The target is a DUF4442 domain-containing protein from a Gemmatimonadota bacterium, possibly one domain of the full protein.

Target sequence: MTLEPGHVKVQLRERRSIRNHLQSIHAIALANLGELTTGLALVGALPESIRGILVGLNVSYTKKARGTIESEAMCTIPEVYEPMDYRVDAKIRDSSGDIVAEVHAHWRLGPVPEKKNTK

The site centers on a largely hydrophobic helical stretch, Ala29 to Gly44, bordered by the target's N-terminal region and a strand running from Arg51 to Leu54. The binder is a nanobody, numbered sequentially along its chain rather than by an antibody scheme.

Starting nanobody: QVQLQESGGGLVQAGGSLRLTCALSERIDNVIWMGWFRQPPGKEREFVASLEGIGGEMHYTDSVKGRFTISRDNAENTLYLQMNSLKTEDTAVYYCAALAREPDAPFLRKFYWGQGTQVTVSS

Modelled complex:
Amino acid sequence: MTLEPGHVKVQLRERRSIRNHLQSIHAIALANLGELTTGLALVGALPESIRGILVGLNVSYTKKARGTIESEAMCTIPEVYEPMDYRVDAKIRDSSGDIVAEVHAHWRLGPVPEKKNTK
Amino acid sequence: QVQLQESGGGLVQAGGSLRLTCALSERIDNVIWMGWFRQPPGKEREFVASLEGIGGEMHYTDSVKGRFTISRDNAENTLYLQMNSLKTEDTAVYYCAALAREPDAPFLRKFYWGQGTQVTVSS
Repeated sequence: MTLEPGHVKVQLRERRSIRNHLQSIHAIALANLGELTTGLALVGALPESIRGILVGLNVSYTKKARGTIESEAMCTIPEVYEPMDYRVDAKIRDSSGDIVAEVHAHWRLGPVPEKKNTK
Repeated sequence: QVQLQESGGGLVQAGGSLRLTCALSERIDNVIWMGWFRQPPGKEREFVASLEGIGGEMHYTDSVKGRFTISRDNAENTLYLQMNSLKTEDTAVYYCAALAREPDAPFLRKFYWGQGTQVTVSS
């Protein structure tokens, strides 16, 4: 697992709990992996004063995902002064190096809101 | 909306143990990733350990492997970090983090940070 500002790799091993009945990793597990990878790459590198909200996710599945897979996201880290949208992509590969899925994550970045209990 | 509250930090001698607790305000089943980060004095925040909500995959940074254990209790909506064989270099503010689904807003997911808890390991 690599977890650096703007560069994250996350592995996922095929397990019974995430396998569909067709003997491959569930499409939802791949989508969640791409979402997670992009969020860690971007939001994990931003100041604590900035939050990220995933507002859109596009996933293209290109090969059945079997065995151990790895999701990789790379992005530049923007300066965030007001709410803004920012796209981060992840590519998910199998042990052969083949892309099994491509994930386009649309993040809405903005300042952390004031605490609600002060209302 | 998910709120994260850390506890269990403190002062401990090297070789000692602490258990950090992160309480979630929502069902832990709605969280697709949970983890612990730490910020040592004068350094950037760094990854410590994570638990994936799907599949239960656990990850650890190399410096804590074999000493730290991440776990969760679904009934209590709680994430734990058991820290054994503590070293002075483990001194940091420890943060809980989660990527959660919004049950009432199916298009939105949020990444949440806790407030942090201080761990100080003295020699």

All structures and binding effects here are computed, not measured, and may be mistaken. Each design is made from, and compared with, the best so far, called the reference.

## Design 1: position 55

The predicted affinity conferred by Gly55→Phe, in CDR2, exceeds that of the starting nanobody. Glycine offers only a backbone hydrogen bond to target Arg15. Phenylalanine keeps it and packs against target Leu12, Ile18, Ala29 and Asn32, probably burying hydrophobic surface that glycine leaves uncovered. This design becomes the reference.

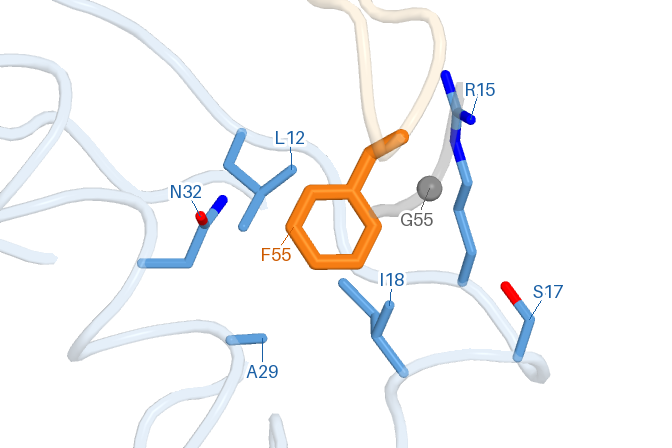
Gly55→Phe near target Leu12, Arg15, Ile18, Ala29 and Asn32, with the old side chain gray, the new one orange and target residues blue. The close-ups each come from a single predicted structure, whose polar contacts are dashed; some don't hold up in repeat predictions, and the text doesn't count them.

## Design 2: positions 33 and 57

It seems that Trp33→Leu with Glu57→Ala is highly unfavorable to predicted binding. In the reference, Trp33 of CDR1 spans target Met1, Leu3, Leu36 and Leu40, while Glu57 of CDR2 forms salt bridges with target Arg13 and Arg15. The variant cannot be placed reliably on the target, and either mutation could be responsible.

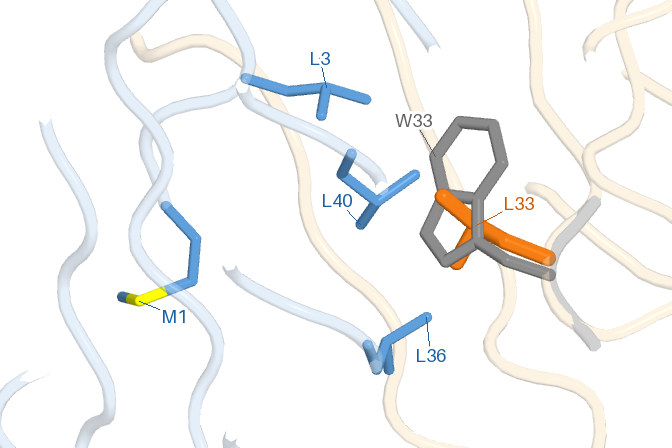
Trp33→Leu beside target Met1, Leu3, Leu36 and Leu40.

## Design 3: position 33

With Trp33→Leu alone, the binder is predicted to bind far less tightly. Again no dependable binding mode emerges, so this mutation is enough to account for the previous result. Leucine is hydrophobic too, but presumably too small to bridge the N-terminus and the helix as the broad indole ring does.

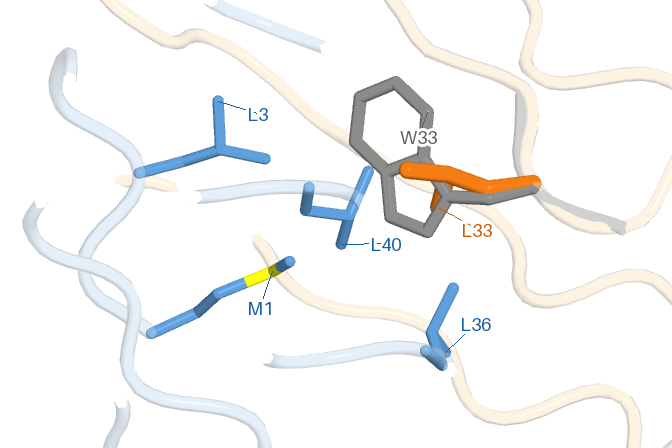
Trp33→Leu laid onto the earlier design's pose, with target Met1, Leu3, Leu36 and Leu40.

## Design 4: positions 57 and 99

Glu57→Tyr and Leu99→Glu leave the nanobody a much weaker binder in the prediction. Tyr57 still touches target Leu12 but loses both salt bridges. In CDR3, Leu99 rests on target Gly39, Leu40 and Val43, whereas glutamate only grazes this patch, where burying a charge is likely costly. Both changes may contribute.

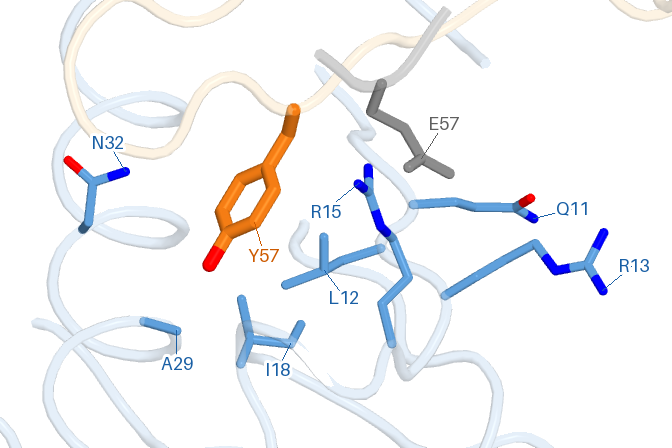
Glu57→Tyr near target Leu12, Arg13 and Arg15.

## Design 5: position 107

The computed affinity conferred by Phe107→Tyr, in CDR3, roughly equals that of the reference. Phe107 binds target Leu54 through a backbone-to-backbone hydrogen bond, while Tyr107 only brushes Gly52, Ile53 and Leu54 of the target. Neither ring packs firmly, which may be why the hydroxyl matters little. The reference stays.

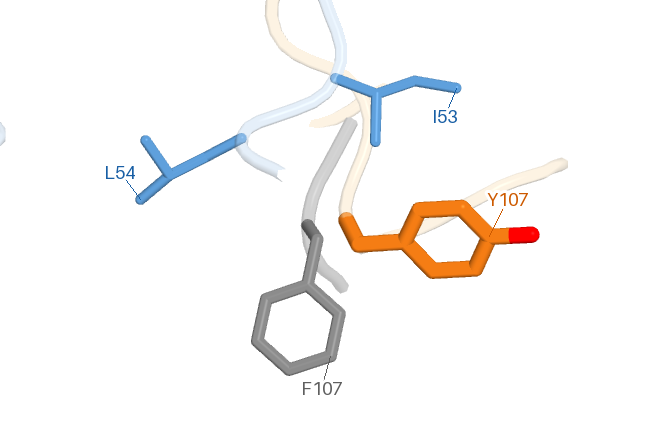
Phe107→Tyr beside target Ile53 and Leu54.

## Design 6: positions 99 and 112

It seems that Leu99→Trp with Tyr112→Arg is strongly unfavorable to modelled binding. Trp99 gains target Leu36 and Trp107 but loses Leu40. Binder position 112 hardly meets target Glu48 before or after, and binder Lys110 loses its hydrogen bond to the Glu48 backbone. Tryptophan may be too bulky, or arginine may disturb CDR3; the contacts do not settle which.

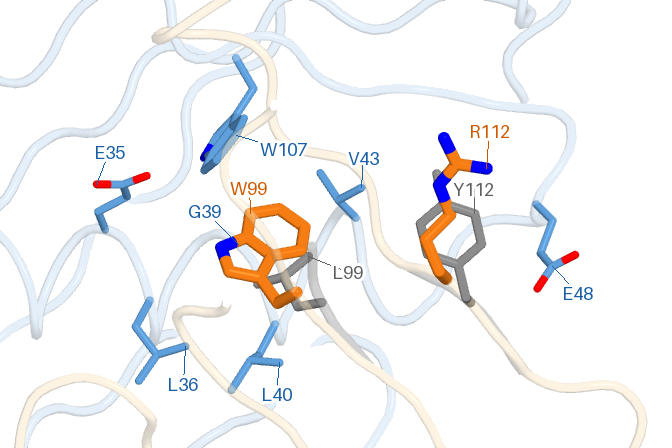
Leu99→Trp and Tyr112→Arg with target Leu36, Leu40, Val43, Glu48 and Trp107.

## Design 7: position 107

With Phe107→Gly, the binder is expected to bind more tightly. The backbone hydrogen bond to target Leu54 survives and no new contact appears, so the contacts do not explain the gain. Perhaps glycine lets the loop settle against the strand more easily than either aromatic residue does. Gly107 is carried forward.

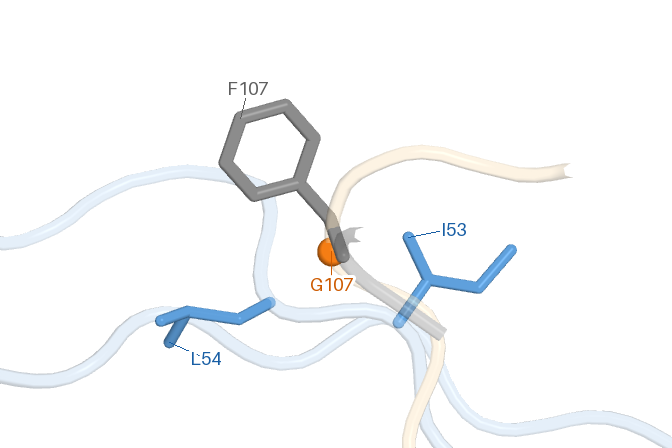
Phe107→Gly beside target Ile53 and Leu54.

## Design 8: positions 57 and 99

Glu57→Asp and Leu99→Arg leave the nanobody a far weaker predicted binder. No convincing complex is found. Aspartate keeps the charge but may be too short to reach target Arg13 and Arg15, while arginine brings a charge to the nonpolar patch that Leu99 covers. Their effects cannot be separated.

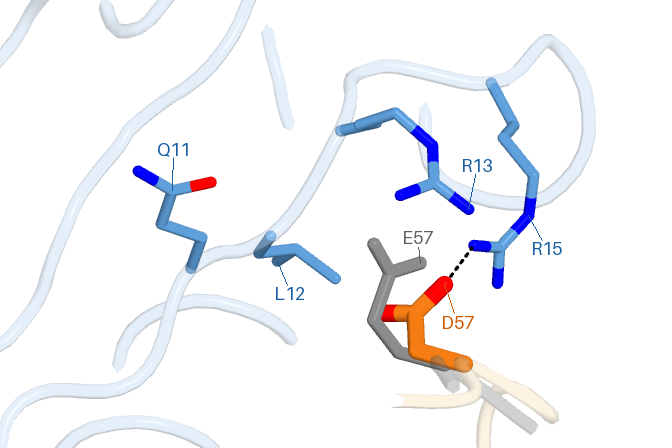
Glu57→Asp near target Leu12, Arg13 and Arg15.

## Design 9: position 111

The predicted affinity conferred by Phe111→Pro, in CDR3, trails far behind that of the reference. Phe111 lies against target Val43 and Gly44, and with proline the nanobody has no reliable placement. Proline removes the ring and constrains the backbone, and either could hurt.

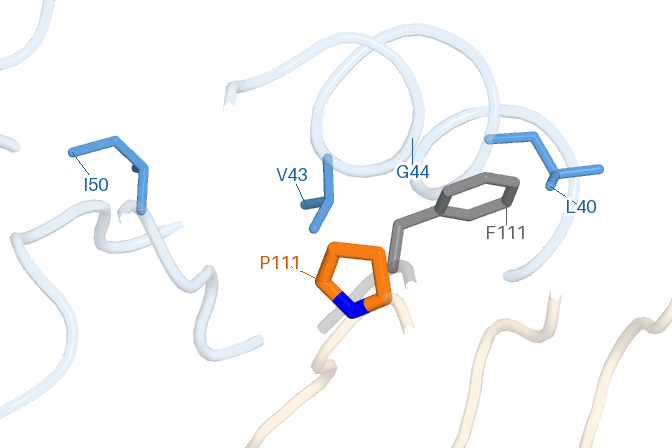
Phe111→Pro near target Leu40, Val43 and Gly44.

## Design 10: positions 33 and 107

It seems that Trp33→Leu with Gly107→Ser is very unfavorable to computed binding. The model cannot position this variant with any certainty. Losing the tryptophan's hydrophobic contacts has already had that effect alone, so we learn little about serine beside target Leu54.

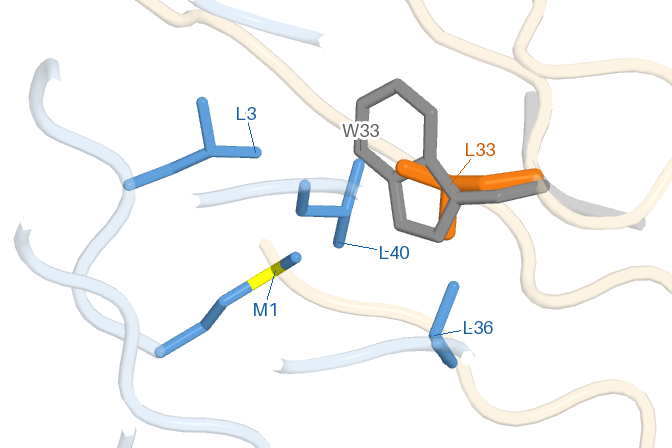
Trp33→Leu with target Met1, Leu3, Leu36 and Leu40.

## Design 11: position 111

With Phe111→Ile, the binder is predicted to bind much less tightly. Isoleucine keeps target Gly44 but loses Val43, and binder His59 and Lys110 lose their packing on target Gln11 and Arg51, respectively. Together with the proline result, this suggests that the helix surface needs a large, flat ring, and that hydrophobicity alone is insufficient.

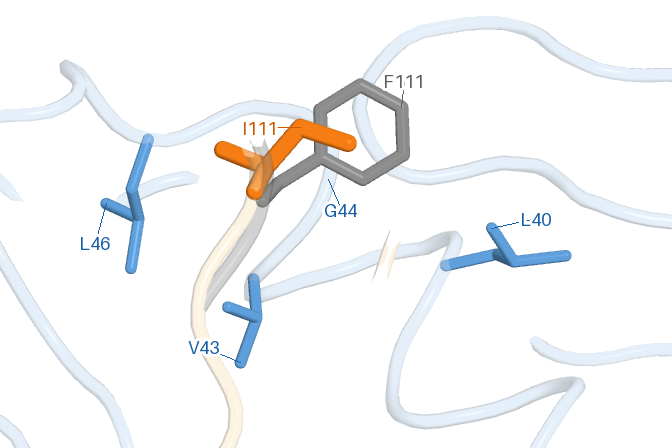
Phe111→Ile near target Leu40, Val43 and Gly44.

## Design 12: positions 56 and 99

Gly56→Asn and Leu99→Tyr leave the nanobody a stronger binder in the prediction. Position 56, in CDR2, only skims target Arg15 with either residue. Tyr99 retains leucine's contacts, adds target Leu36 and hydrogen-bonds to target Glu35. A ring with a polar tip plausibly suits a hydrophobic patch edged by an acid, although neither mutation is tested alone. Both enter the reference.

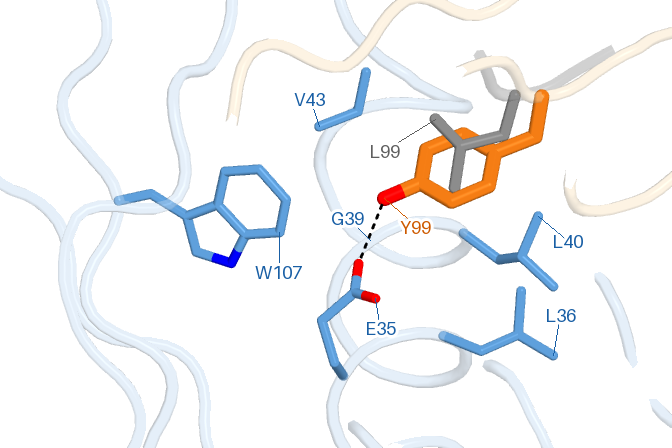
Leu99→Tyr among target Glu35, Leu36, Gly39, Leu40 and Val43.

## Design 13: positions 52 and 105

The modelled affinity conferred by Glu52→Ile and Ala105→Glu exceeds that of the reference. In CDR2, Ile52 packs on target Leu36 as glutamate does, but without placing a charge against it. In CDR3, Ala105 has no stable contact, whereas Glu105 forms a salt bridge with target Arg51. Either or both may help, and both are kept.

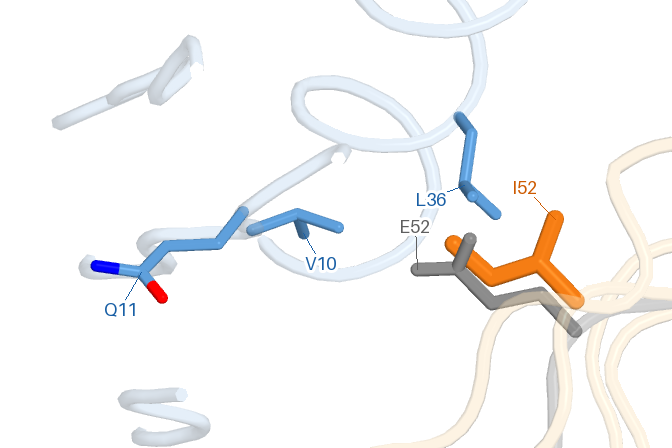
Glu52→Ile near target Val10, Gln11 and Leu36.

## Design 14: positions 57 and 99

It seems that Glu57→Leu with Tyr99→Ser is severely unfavorable to predicted binding. Leu57 touches target Leu12 but cannot form the arginine salt bridges. Ser99 makes no lasting contact, giving up tyrosine's packing and hydrogen bond, and binder Trp33 loses target Leu36. With both positions changed, the cost of each is unknown.

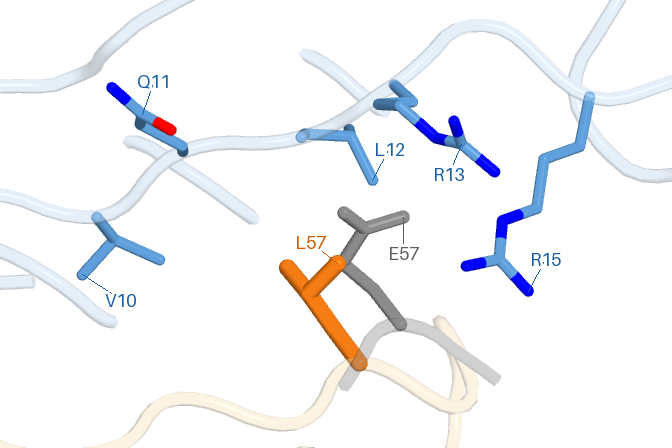
Glu57→Leu near target Leu12, Arg13 and Arg15.

## Design 15: position 55

With Phe55→Val, the binder is expected to bind about as tightly. Phe55 here covers target Leu12, Ile18, Ala29 and Leu33. Valine keeps only Ile18, but the backbone hydrogen bond to target Arg15 returns, and binder Glu57 regains one to the target Arg13 backbone. These may offset the lost packing. The reference keeps Phe55.

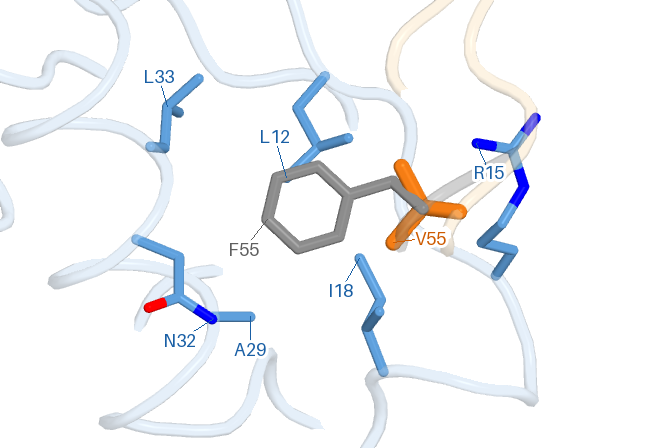
Phe55→Val among target Leu12, Arg15, Ile18, Ala29 and Leu33.

## What the predictions favor

The best overall is design 13, carrying Glu52→Ile, Gly55→Phe, Gly56→Asn, Leu99→Tyr, Ala105→Glu and Phe107→Gly. Its interface is modelled with confidence, and it is predicted to bind far better than the starting nanobody.

Final nanobody: QVQLQESGGGLVQAGGSLRLTCALSERIDNVIWMGWFRQPPGKEREFVASLIGIFNEMHYTDSVKGRFTISRDNAENTLYLQMNSLKTEDTAVYYCAAYAREPDEPGLRKFYWGQGTQVTVSS

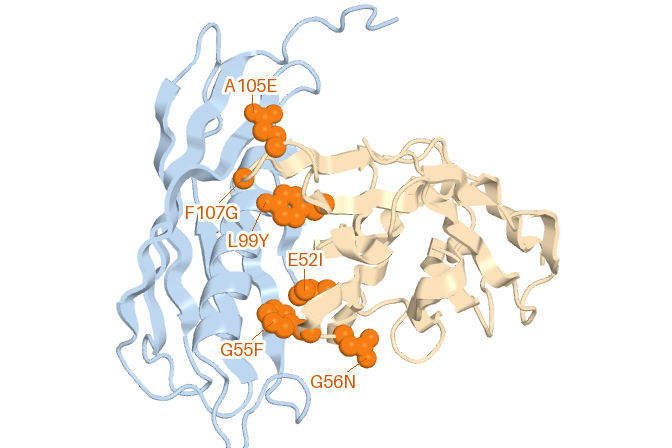
The final complex, with the target pale blue, the binder pale orange and side chains that differ from the start as orange spheres.

The predictions favor aromatic cover for the target's helix: binder Trp33 across Leu36, Leu40 and the N-terminus, Phe111 by Gly44, and Tyr99 reaching Glu35. Binder position 55 prefers a hydrophobic side chain near target Ile18, with phenylalanine or valine serving. Glycine is favored at binder position 107, where the backbone pairs with target Leu54.

Around this core, the favored design matches the target's charges, with binder Glu57 against Arg13 and Arg15, Glu105 against Arg51, and the untested Arg109 against Glu35. Support for Glu57, Tyr99, Ile52 and Glu105 comes only from paired mutations, and Asn56 has no evident role.

The clearest thing to avoid is shrinking binder Trp33 or Phe111. Less certainly, the predictions also disfavor replacing Glu57, or putting a charged, tiny or oversized side chain at position 99.